# Designing an antibody Fv against ParE

The helical site on plasmid stabilization system protein ParE, from Algoriphagus, poses a problem of mixed chemistry. Hydrophobic side chains lie among acidic and basic ones, so a binder must cover nonpolar surface while leaving nearby charges either paired or in water.

Target sequence: MRIHFTEEAWNSLDKTTDFYLFELDIPAFIVDKIIRELLKKVQLLVENPYLGQKEPFLSHLGKNHRRIFYMNIKIIYRIEEDELYITDFFDSRQNPSKMKS

Starting Fv: VH: DVQLQESGPSLVKPSQTLSLTCSVTGDPISRGLQSWIRKFPGNRLEYMGYVGFFGTTDYNPSLKSRISITRDTSKNQYYLDLNSVTTEDTATYYCANNYVEYWGQGTLVTVSA VL: DIVLTQSPATLSVTPGNSVSLSCRASQSIDDDLHWYQQKSHESPRLLIKFGAIKMSGIPSRFSGSGSGTDFTLSINSVETEDFGMYFCQQLQNPPFTFGGGTKLEIK

Predicted complex (target, then binder):
Amino acid sequence: MRIHFTEEAWNSLDKTTDFYLFELDIPAFIVDKIIRELLKKVQLLVENPYLGQKEPFLSHLGKNHRRIFYMNIKIIYRIEEDELYITDFFDSRQNPSKMKS
Amino acid sequence: DVQLQESGPSLVKPSQTLSLTCSVTGDPISRGLQSWIRKFPGNRLEYMGYVGFFGTTDYNPSLKSRISITRDTSKNQYYLDLNSVTTEDTATYYCANNYVEYWGQGTLVTVSA
Amino acid sequence: DIVLTQSPATLSVTPGNSVSLSCRASQSIDDDLHWYQQKSHESPRLLIKFGAIKMSGIPSRFSGSGSGTDFTLSINSVETEDFGMYFCQQLQNPPFTFGGGTKLEIK
């Protein structure tokens, strides 16, 4: 199963990185470690695509979006034609209407 | 597949700045950690530092005042600058992706008067 | 800095026999350990990431085990192509230090 990251997913991760570095003053290597652990969690989805729960906020789109967590971050994904699409790295403390699909 | 290739001078004089380039093909460098590592005579490996996701950096404290690692995502290249070198900086320099299996072929840099 | 101590420094083995290489960390590094093989005139090759995850294309005779402070690289039935240097690296905390290496050589 192949993994695809949407541009919106990368943009969300960039914004989260900026928040951690500049508003929370988290050291750079800790932020990079968080990203590494997120990507490691994504690799688990390749082996177990249905590990995550369905994402209720996106259910109206009918594309079977699912989620897993690392810390306060939801990894939002969907499976399409036996391929895995990562659509968001969403901090669960944000307004859910900002979630990317 | 990801490929990394080091380029730069093979001979540098003491007190000068050692400048190396790593050219990366296969994956965007903006989406991973990009490291510099050197191997001294006698098979000792030293992790020098990285430029990471979205431009973050972390340097080995032993080098902190002398090292700079930068990148140009439009060229998919990243760079090592090591200031004020001495003969003790003679080593084979490798670029590598810290989370993936790929290393460059290495480039020997000799620091000699 | 986290110090990685590899032992033995040199390990002589007859092809066909099995060996274990040790890497010990000066403090817990959870599973954040990589194993590399480096043959003469080549760049290091990642064998095992995160203590036990074998990289694609690495022969089944290689395996990694351990967590915390004590890690082992095992090679079942060593082949002539396996001789060379083996390094461990920790990725828990910068600087991401390497061990001093184990030379695997023919007995």
């Amino acid at each position: 199963m192949r993994i695809h990251f949407t541009e919106e997913a990368w943009n969300s991760l960039d914004k989260t990185t900026d928040f951690y570095l500049f508003e929370l003053d988290i050291p750079a290597f800790i932020v990079d470690k968080i990203i590494r652990e997120l990507l490691k969690k994504v690799q688990l989805l390749v082996e177990n695509p249905y590990l995550g729960q369905k994402e209720p906020f996106l259910s109206h789109l009918g594309k079977n979006h699912r989620r897993i967590f690392y810390m306060n971050i939801k990894i939002i994904y969907r499976i399409e034609e036996d391929e895995l699409y990562i659509t968001d790295f969403f901090d669960s403390r944000q307004n859910p209407s900002k979630m990317k699909s | 597949d990801v490929q990394l290739q080091e380029s730069g001078p093979s001979l540098v004089k003491p007190s000068q700045t050692l400048s190396l380039t790593c050219s990366v093909t296969g994956d965007p460098i903006s989406r991973g950690l990009q490291s510099w590592i050197r191997k001294f005579p006698g098979n000792r490996l030293e992790y020098m530092g990285y430029v990471g996701f979205f431009g973050t950096t972390d340097y080995n404290p032993s080098l902190k005042s002398r090292i700079s690692i930068t990148r140009d995502t439009s060229k998919n290249q990243y760079y090592l600058d090591l200031n004020s070198v001495t003969t003790e900086d003679t080593a084979t320099y490798y670029c590598a992706n810290n989370y993936v299996e790929y290393w460059g072929q290495g480039t020997l840099v000799t620091v000699s008067a | 800095d986290i110090v990685l101590t590899q032992s033995p420094a040199t390990l002589s083995v007859t092809p066909g026999n099995s060996v274990s290489l040790s890497c010990r960390a000066s403090q817990s590094i959870d599973d954040d350990l990589h194993w590399y093989q480096q043959k003469s005139h080549e760049s290091p090759r990642l064998l095992i990431k995160f203590g036990a995850i074998k990289m694609s294309g690495i022969p089944s005779r290689f395996s990694g085990s351990g967590s915390g402070t004590d890690f082992t690289l095992s090679i079942n039935s060593v082949e002539t192509e396996d001789f060379g240097m083996y390094f461990c690296q920790q990725l828990q905390n910068p600087p991401f230090t390497f061990g001093g290496g184990t030379k695997l050589e023919i007995k």

Binder residues carry H: or L: for the heavy or light chain, and target residues have no prefix. Numbering is sequential along each chain. All structures and binding changes here are computational predictions, not experimental observations.

Mutant 1. H:Phe54Met + L:Leu91Glu replaces a CDR-H2 ring lying against Trp10, Leu13, Asp14, Thr17 and Ile35, and a CDR-L3 leucine with no stable contact. The predicted outcome is a gain of affinity, and this becomes the parent sequence. The Fv shifts: methionine rests on Thr17 and Leu21, glutamate grazes Arg36, and L:Asp32 forms a salt bridge with Lys40. The repositioning may explain the gain, but neither mutation can be credited alone.

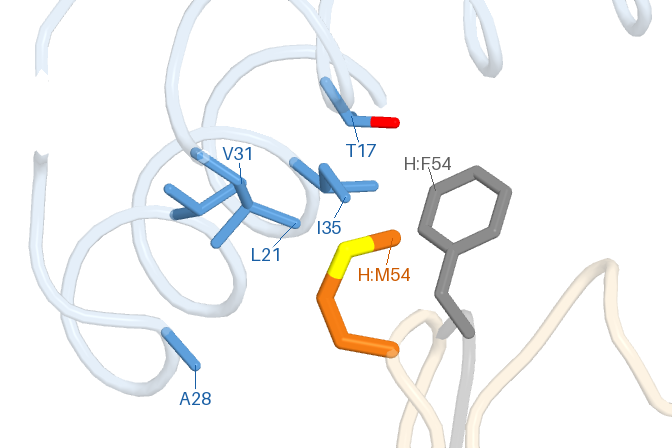
H:Phe54Met (old side chain gray, new orange) is shown with target Thr17, Leu21 and Ile35 (blue), the old binder overlaid on the new pose. Dashes in these pictures mark polar contacts in a single prediction; a bond that most other predictions lack is treated as absent in the text.

Mutant 2. H:Phe53Tyr + L:Phe50Val alters a CDR-H2 residue that touches Ile35 and Leu39 and bonds to Asp32 through its backbone, and a CDR-L2 ring against Lys40. Binding is predicted to be compromised, so the parent stays. Tyrosine hydrogen-bonds to Asp14 and valine still meets Lys40, but L:Ile53 leaves Leu44. Poorer light-chain packing may outweigh the new bond.

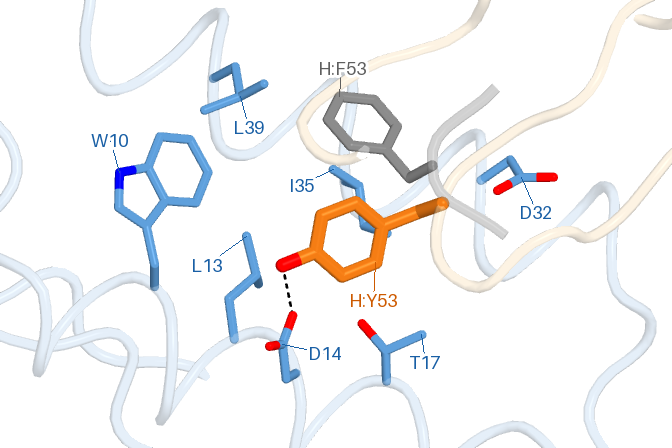
H:Phe53Tyr is shown with target Leu13, Asp14, Thr17 and Ile35.

Mutant 3. H:Phe53Leu + H:Met54Arg changes the same CDR-H2 ring and the methionine on Thr17 and Leu21. Computed affinity does not appreciably move, and the parent stays. Arginine pairs with Asp14 and Asp18, while leucine keeps only Ile35. The salt bridges may merely offset the lost contacts.

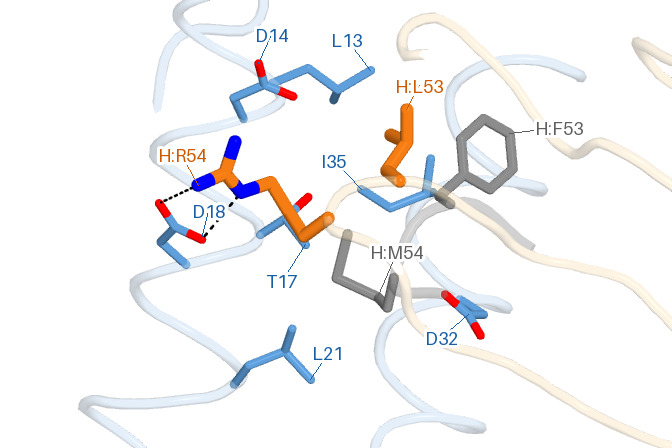
H:Phe53Leu + H:Met54Arg is shown with target Asp14, Asp18 and Ile35.

Mutant 4. H:Thr56Ile + H:Asn98Gln replaces a CDR-H2 threonine against Ala28 and a CDR-H3 asparagine without a lasting contact. Modelled association improves, and both mutations join the parent sequence. Isoleucine spans Leu21, Ala28 and Asp32, glutamine brushes Arg36 and Leu39, and neighbouring H:Tyr99 gains Gln43. Broader nonpolar coverage is a plausible reason, though either mutation could contribute.

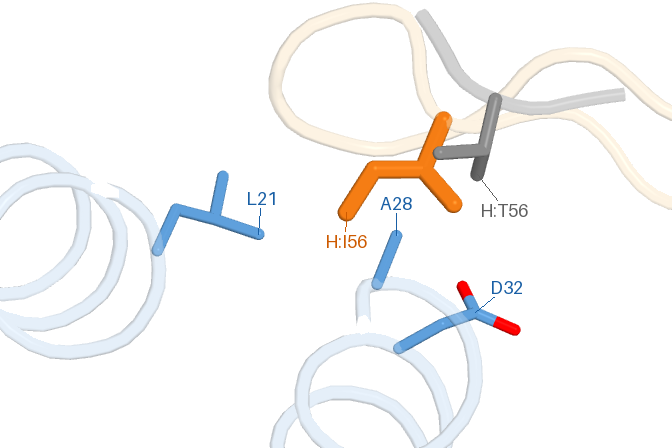
H:Thr56Ile is shown with target Leu21, Ala28 and Asp32.

Mutant 5. L:Glu91Val + L:Phe96Leu changes CDR-L3, where the glutamate grazes Arg36 and the ring lies against it. The prediction is a loss of affinity, so neither is kept. Valine still grazes Arg36, but leucine loses contact. A flat aromatic face may support arginine better than a branched chain does, and removing the nearby negative charge may also matter.

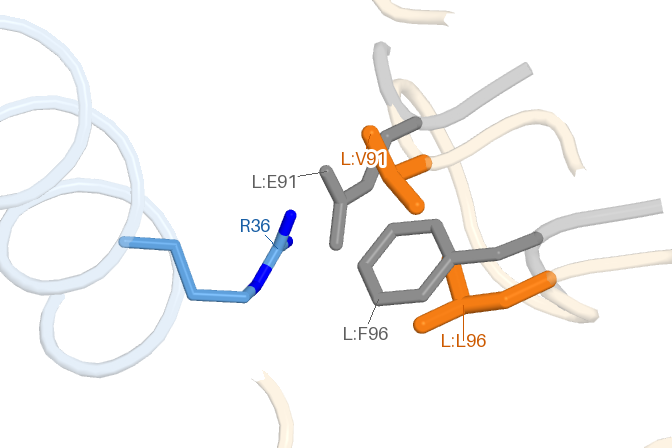
L:Glu91Val + L:Phe96Leu is shown with target Arg36.

Mutant 6. H:Phe53Ser + L:Ile53Asn replaces the ring now covering Trp10, Leu13, Asp14, Thr17 and Ile35, and a CDR-L2 isoleucine against Glu47. If these were made, binding would be expected to suffer, so the parent stays. Serine hydrogen-bonds to Asp14 and Thr17, and asparagine retains Glu47. The bonds probably fail to repay uncovering Trp10, Leu13 and Ile35, and H:Asp58 now approaches the like-charged Asp32.

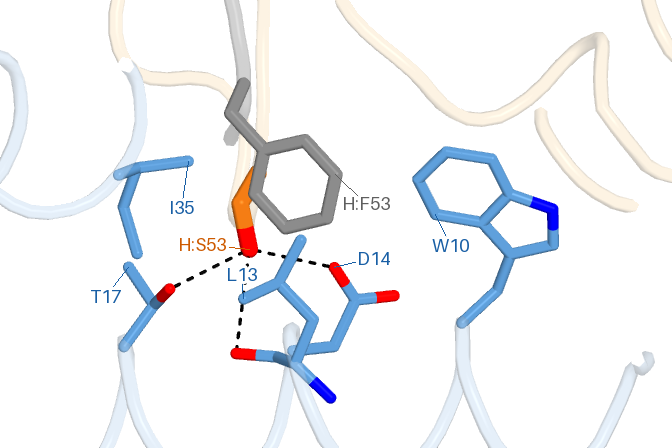
H:Phe53Ser is shown with target Trp10, Asp14, Thr17 and Ile35.

Mutant 7. H:Phe53Tyr + L:Pro94Asp alters that ring again, along with a CDR-L3 proline against Arg36. Predicted affinity moves downward, and the pair is dropped. Tyrosine bonds to Asp14, but aspartate hardly reaches Arg36. H:Tyr50 trades its hydrogen bond from Asp32 to Arg36, and L:Asp31 loses its salt bridge with Lys40. These disturbances may account for the decline.

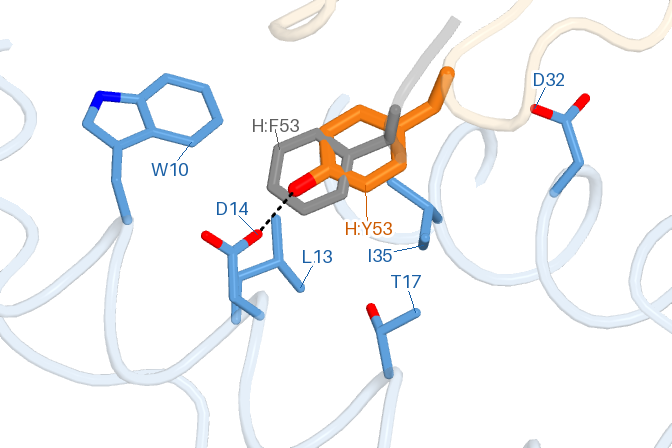
H:Phe53Tyr is shown with target Trp10, Asp14, Asp32 and Ile35.

Mutant 8. L:Lys49Pro + L:Gln92Leu replaces a framework lysine hydrogen-bonded to Gln43 and a CDR-L3 glutamine at the edge of Arg36. Association seems to deteriorate in the model, so the parent stays. Leucine makes a backbone hydrogen bond with Lys33, but proline has no stable contact, and L:Asp31 again loses Lys40. The missing polar links are a likely cost.

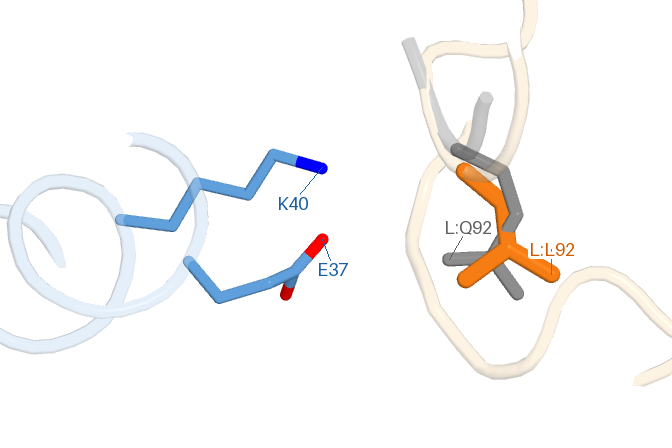
L:Gln92Leu is shown with target Glu37 and Lys40.

Mutant 9. L:Ile53Val shortens the side chain against Glu47. The predicted outcome is essentially no change in affinity, and isoleucine stays. Valine makes the same contact, suggesting that the extra carbon contributes little.

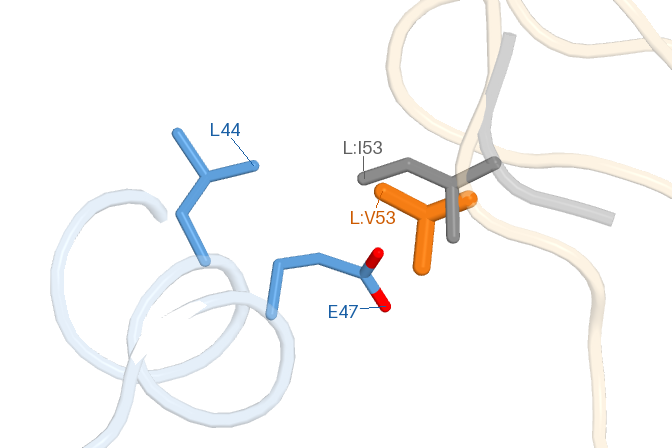
L:Ile53Val is shown with target Leu44 and Glu47.

Mutant 10. H:Tyr99Trp enlarges a CDR-H3 residue that touches Gln43 and hydrogen-bonds to the Lys40 backbone. Binding is expected to be largely untouched, and tyrosine stays. Tryptophan gives up the bond, keeps Gln43 and adds Leu39, apparently an even exchange.

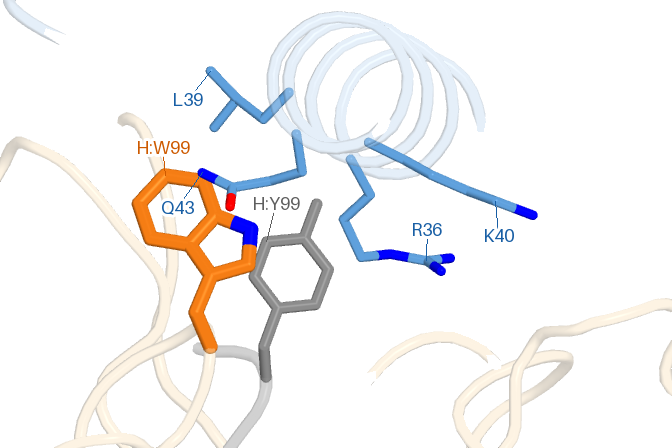
H:Tyr99Trp is shown with target Leu39, Lys40 and Gln43.

Mutant 11. H:Phe53Gln puts an amide in place of the ring covering the patch around Trp10, Leu13 and Ile35. Computed affinity holds about level, and the parent stays. Glutamine retains Leu13 and Ile35 while hydrogen-bonding to Asp14. Unlike serine, it seems long enough to serve both the nonpolar and the polar parts of this patch.

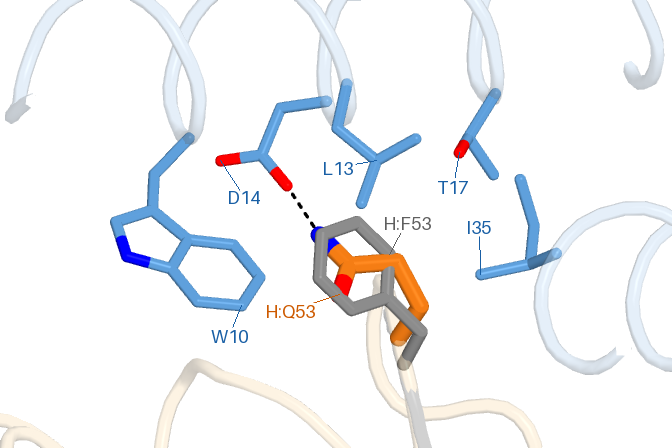
H:Phe53Gln is shown with target Leu13, Asp14 and Ile35.

Mutant 12. H:Val100Gly removes a CDR-H3 side chain that has no persistent target contact. Predicted association improves, and glycine enters the parent sequence. It makes no contact either, while L:Phe50 gains Gln43 and H:Tyr99 loses its bond to Lys40. These contacts do not explain the gain, although glycine may let the loop settle differently.

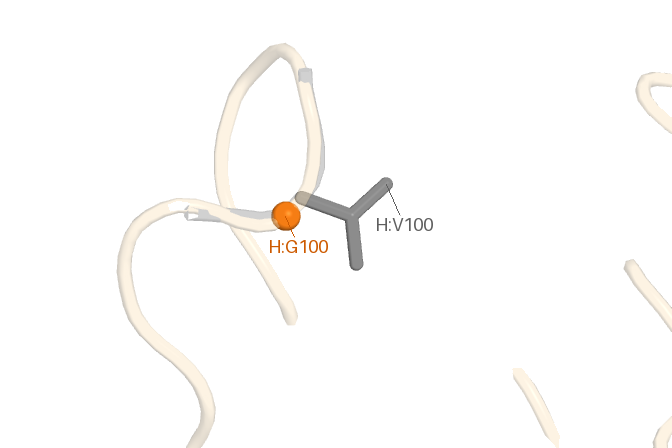
H:Val100Gly is shown with no target residue near enough to draw.

Mutant 13. H:Phe53Leu + L:Phe96Asp replaces the rings on the Leu13 patch and on Arg36, respectively. The prediction is a large loss of affinity, and neither is kept. Leucine only skims its patch, and although aspartate forms a salt bridge with Arg36, L:Pro94 loses that residue. Charges are costly to strip of water, so the new pair probably cannot replace the packing lost in both places.

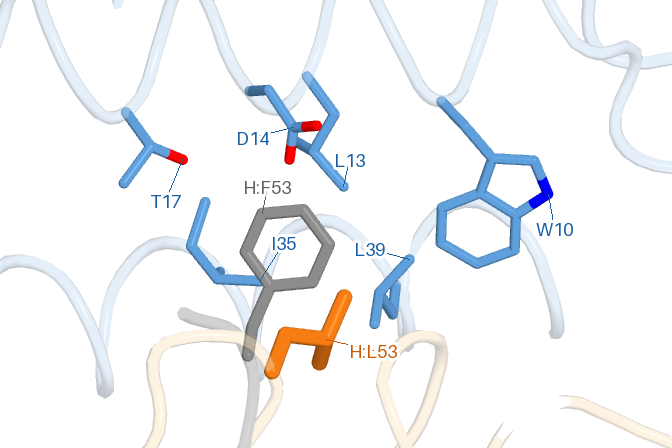
H:Phe53Leu is shown with target Trp10, Leu13, Ile35 and Leu39.

Mutant 14. H:Tyr99Ile + L:Lys49His changes the ring resting on Gln43 and the lysine hydrogen-bonded to it. Binding would be compromised, the model predicts, so the parent stays. Both replacements scarcely reach Gln43, and Lys40 gains L:Glu91 but loses its bridge to L:Asp31. The shorter side chains probably leave Gln43 poorly held.

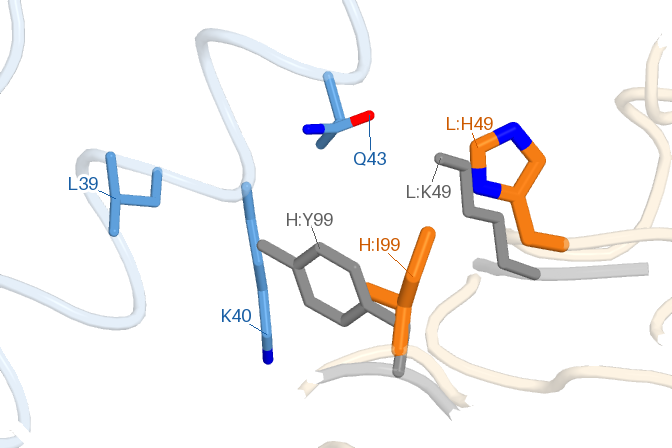
H:Tyr99Ile + L:Lys49His is shown with target Leu39, Lys40 and Gln43.

Mutant 15. H:Phe53Gln + L:Asp31Thr replaces the ring on the Leu13 patch and a CDR-L1 aspartate paired with Lys40. Predicted affinity moves upward, and both join the parent sequence. Glutamine again bonds to Asp14, threonine hydrogen-bonds to Lys40, and L:Asp30 takes over the salt bridge. Since glutamine alone is neutral in mutant 11, the rearrangement around Lys40 is the likelier cause, though that comparison uses an earlier parent.

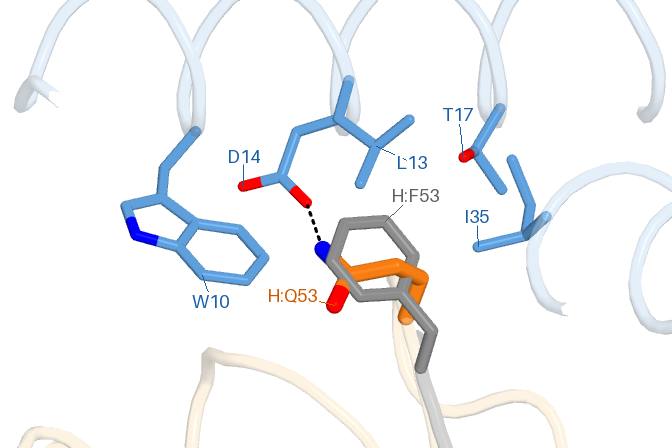
H:Phe53Gln is shown with target Trp10, Leu13, Asp14 and Ile35.

Mutant 16. H:Tyr99Leu + L:Phe50Asp replaces the heavy-chain ring on Gln43 and the light-chain ring on Lys40 and Gln43. Modelled association deteriorates sharply, and the parent stays. The Fv binds in a different orientation, with leucine just brushing Asp32 and aspartate finding no stable partner. One or both rings may therefore help seat the binder.

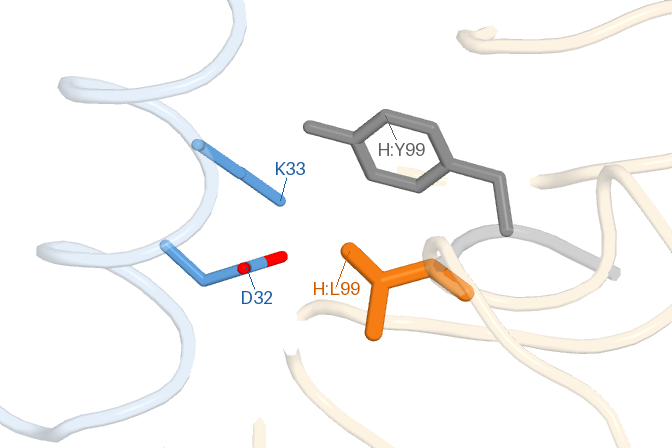
H:Tyr99Leu is shown with target Asp32 and Lys33, the old binder overlaid on the new pose.

Mutant 17. H:Tyr50Phe + L:Phe96Met alters a CDR-H2 tyrosine hydrogen-bonded to Asp32 and the ring against Arg36. The predicted outcome is a loss of affinity, and the pair is dropped. The Fv shifts, with H:Phe50 moving onto Arg36, methionine making no lasting contact and H:Gln53 losing Asp14. Either the missing hydroxyl or the missing ring could be responsible.

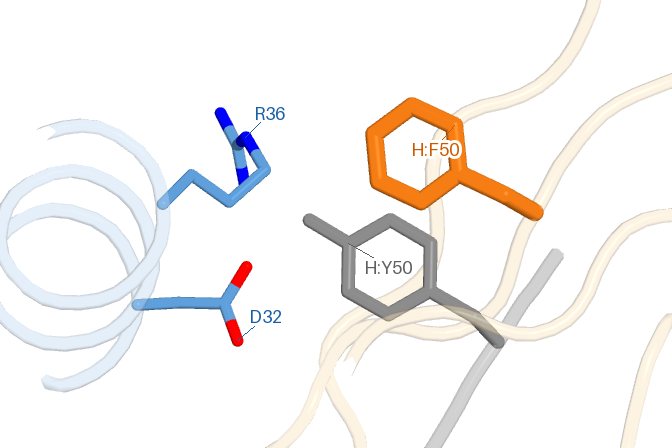
H:Tyr50Phe is shown with target Asp32 and Arg36.

The best design is mutant 15, predicted to bind far better than the start, with a confidently modelled interface. It carries H:Phe53Gln + H:Phe54Met + H:Thr56Ile + H:Asn98Gln + H:Val100Gly + L:Asp31Thr + L:Leu91Glu.

Final Fv: VH: DVQLQESGPSLVKPSQTLSLTCSVTGDPISRGLQSWIRKFPGNRLEYMGYVGQMGITDYNPSLKSRISITRDTSKNQYYLDLNSVTTEDTATYYCANQYGEYWGQGTLVTVSA VL: DIVLTQSPATLSVTPGNSVSLSCRASQSIDTDLHWYQQKSHESPRLLIKFGAIKMSGIPSRFSGSGSGTDFTLSINSVETEDFGMYFCQQEQNPPFTFGGGTKLEIK

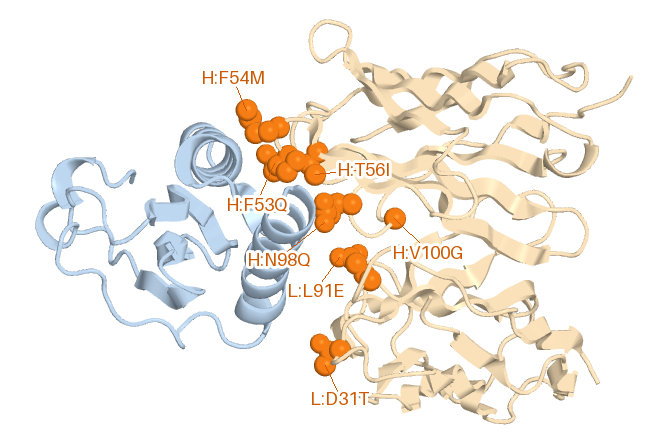
The final complex has the target in pale blue and the binder in pale orange, with mutated side chains as orange spheres.

In CDR-H2, the predictions favor nonpolar coverage combined with hydrogen bonds to the target's acids. H:Met54 covers Asp14 and Thr17, H:Ile56 covers Leu21 and Val31, and H:Tyr50 bonds to Asp32. Position H:53 suits a side chain that reaches Leu13 and Ile35, as glutamine and phenylalanine do.

From Arg36 to Gln43, they favor aromatic packing: L:Phe96 on Arg36, L:Phe50 on Lys40 and Gln43, and tyrosine or tryptophan at H:99. Polar partners complete this region, with L:Asp30, L:Thr31 and L:Asp32 around Lys40, and L:Lys49 on Gln43. Away from direct contact, glycine is preferred to valine at H:100.

The predictions disfavor exchanging those rings for aliphatic or acidic residues, or giving up extensive packing for a hydrogen bond or salt bridge. These cautions come from paired mutations, so each position's share remains uncertain.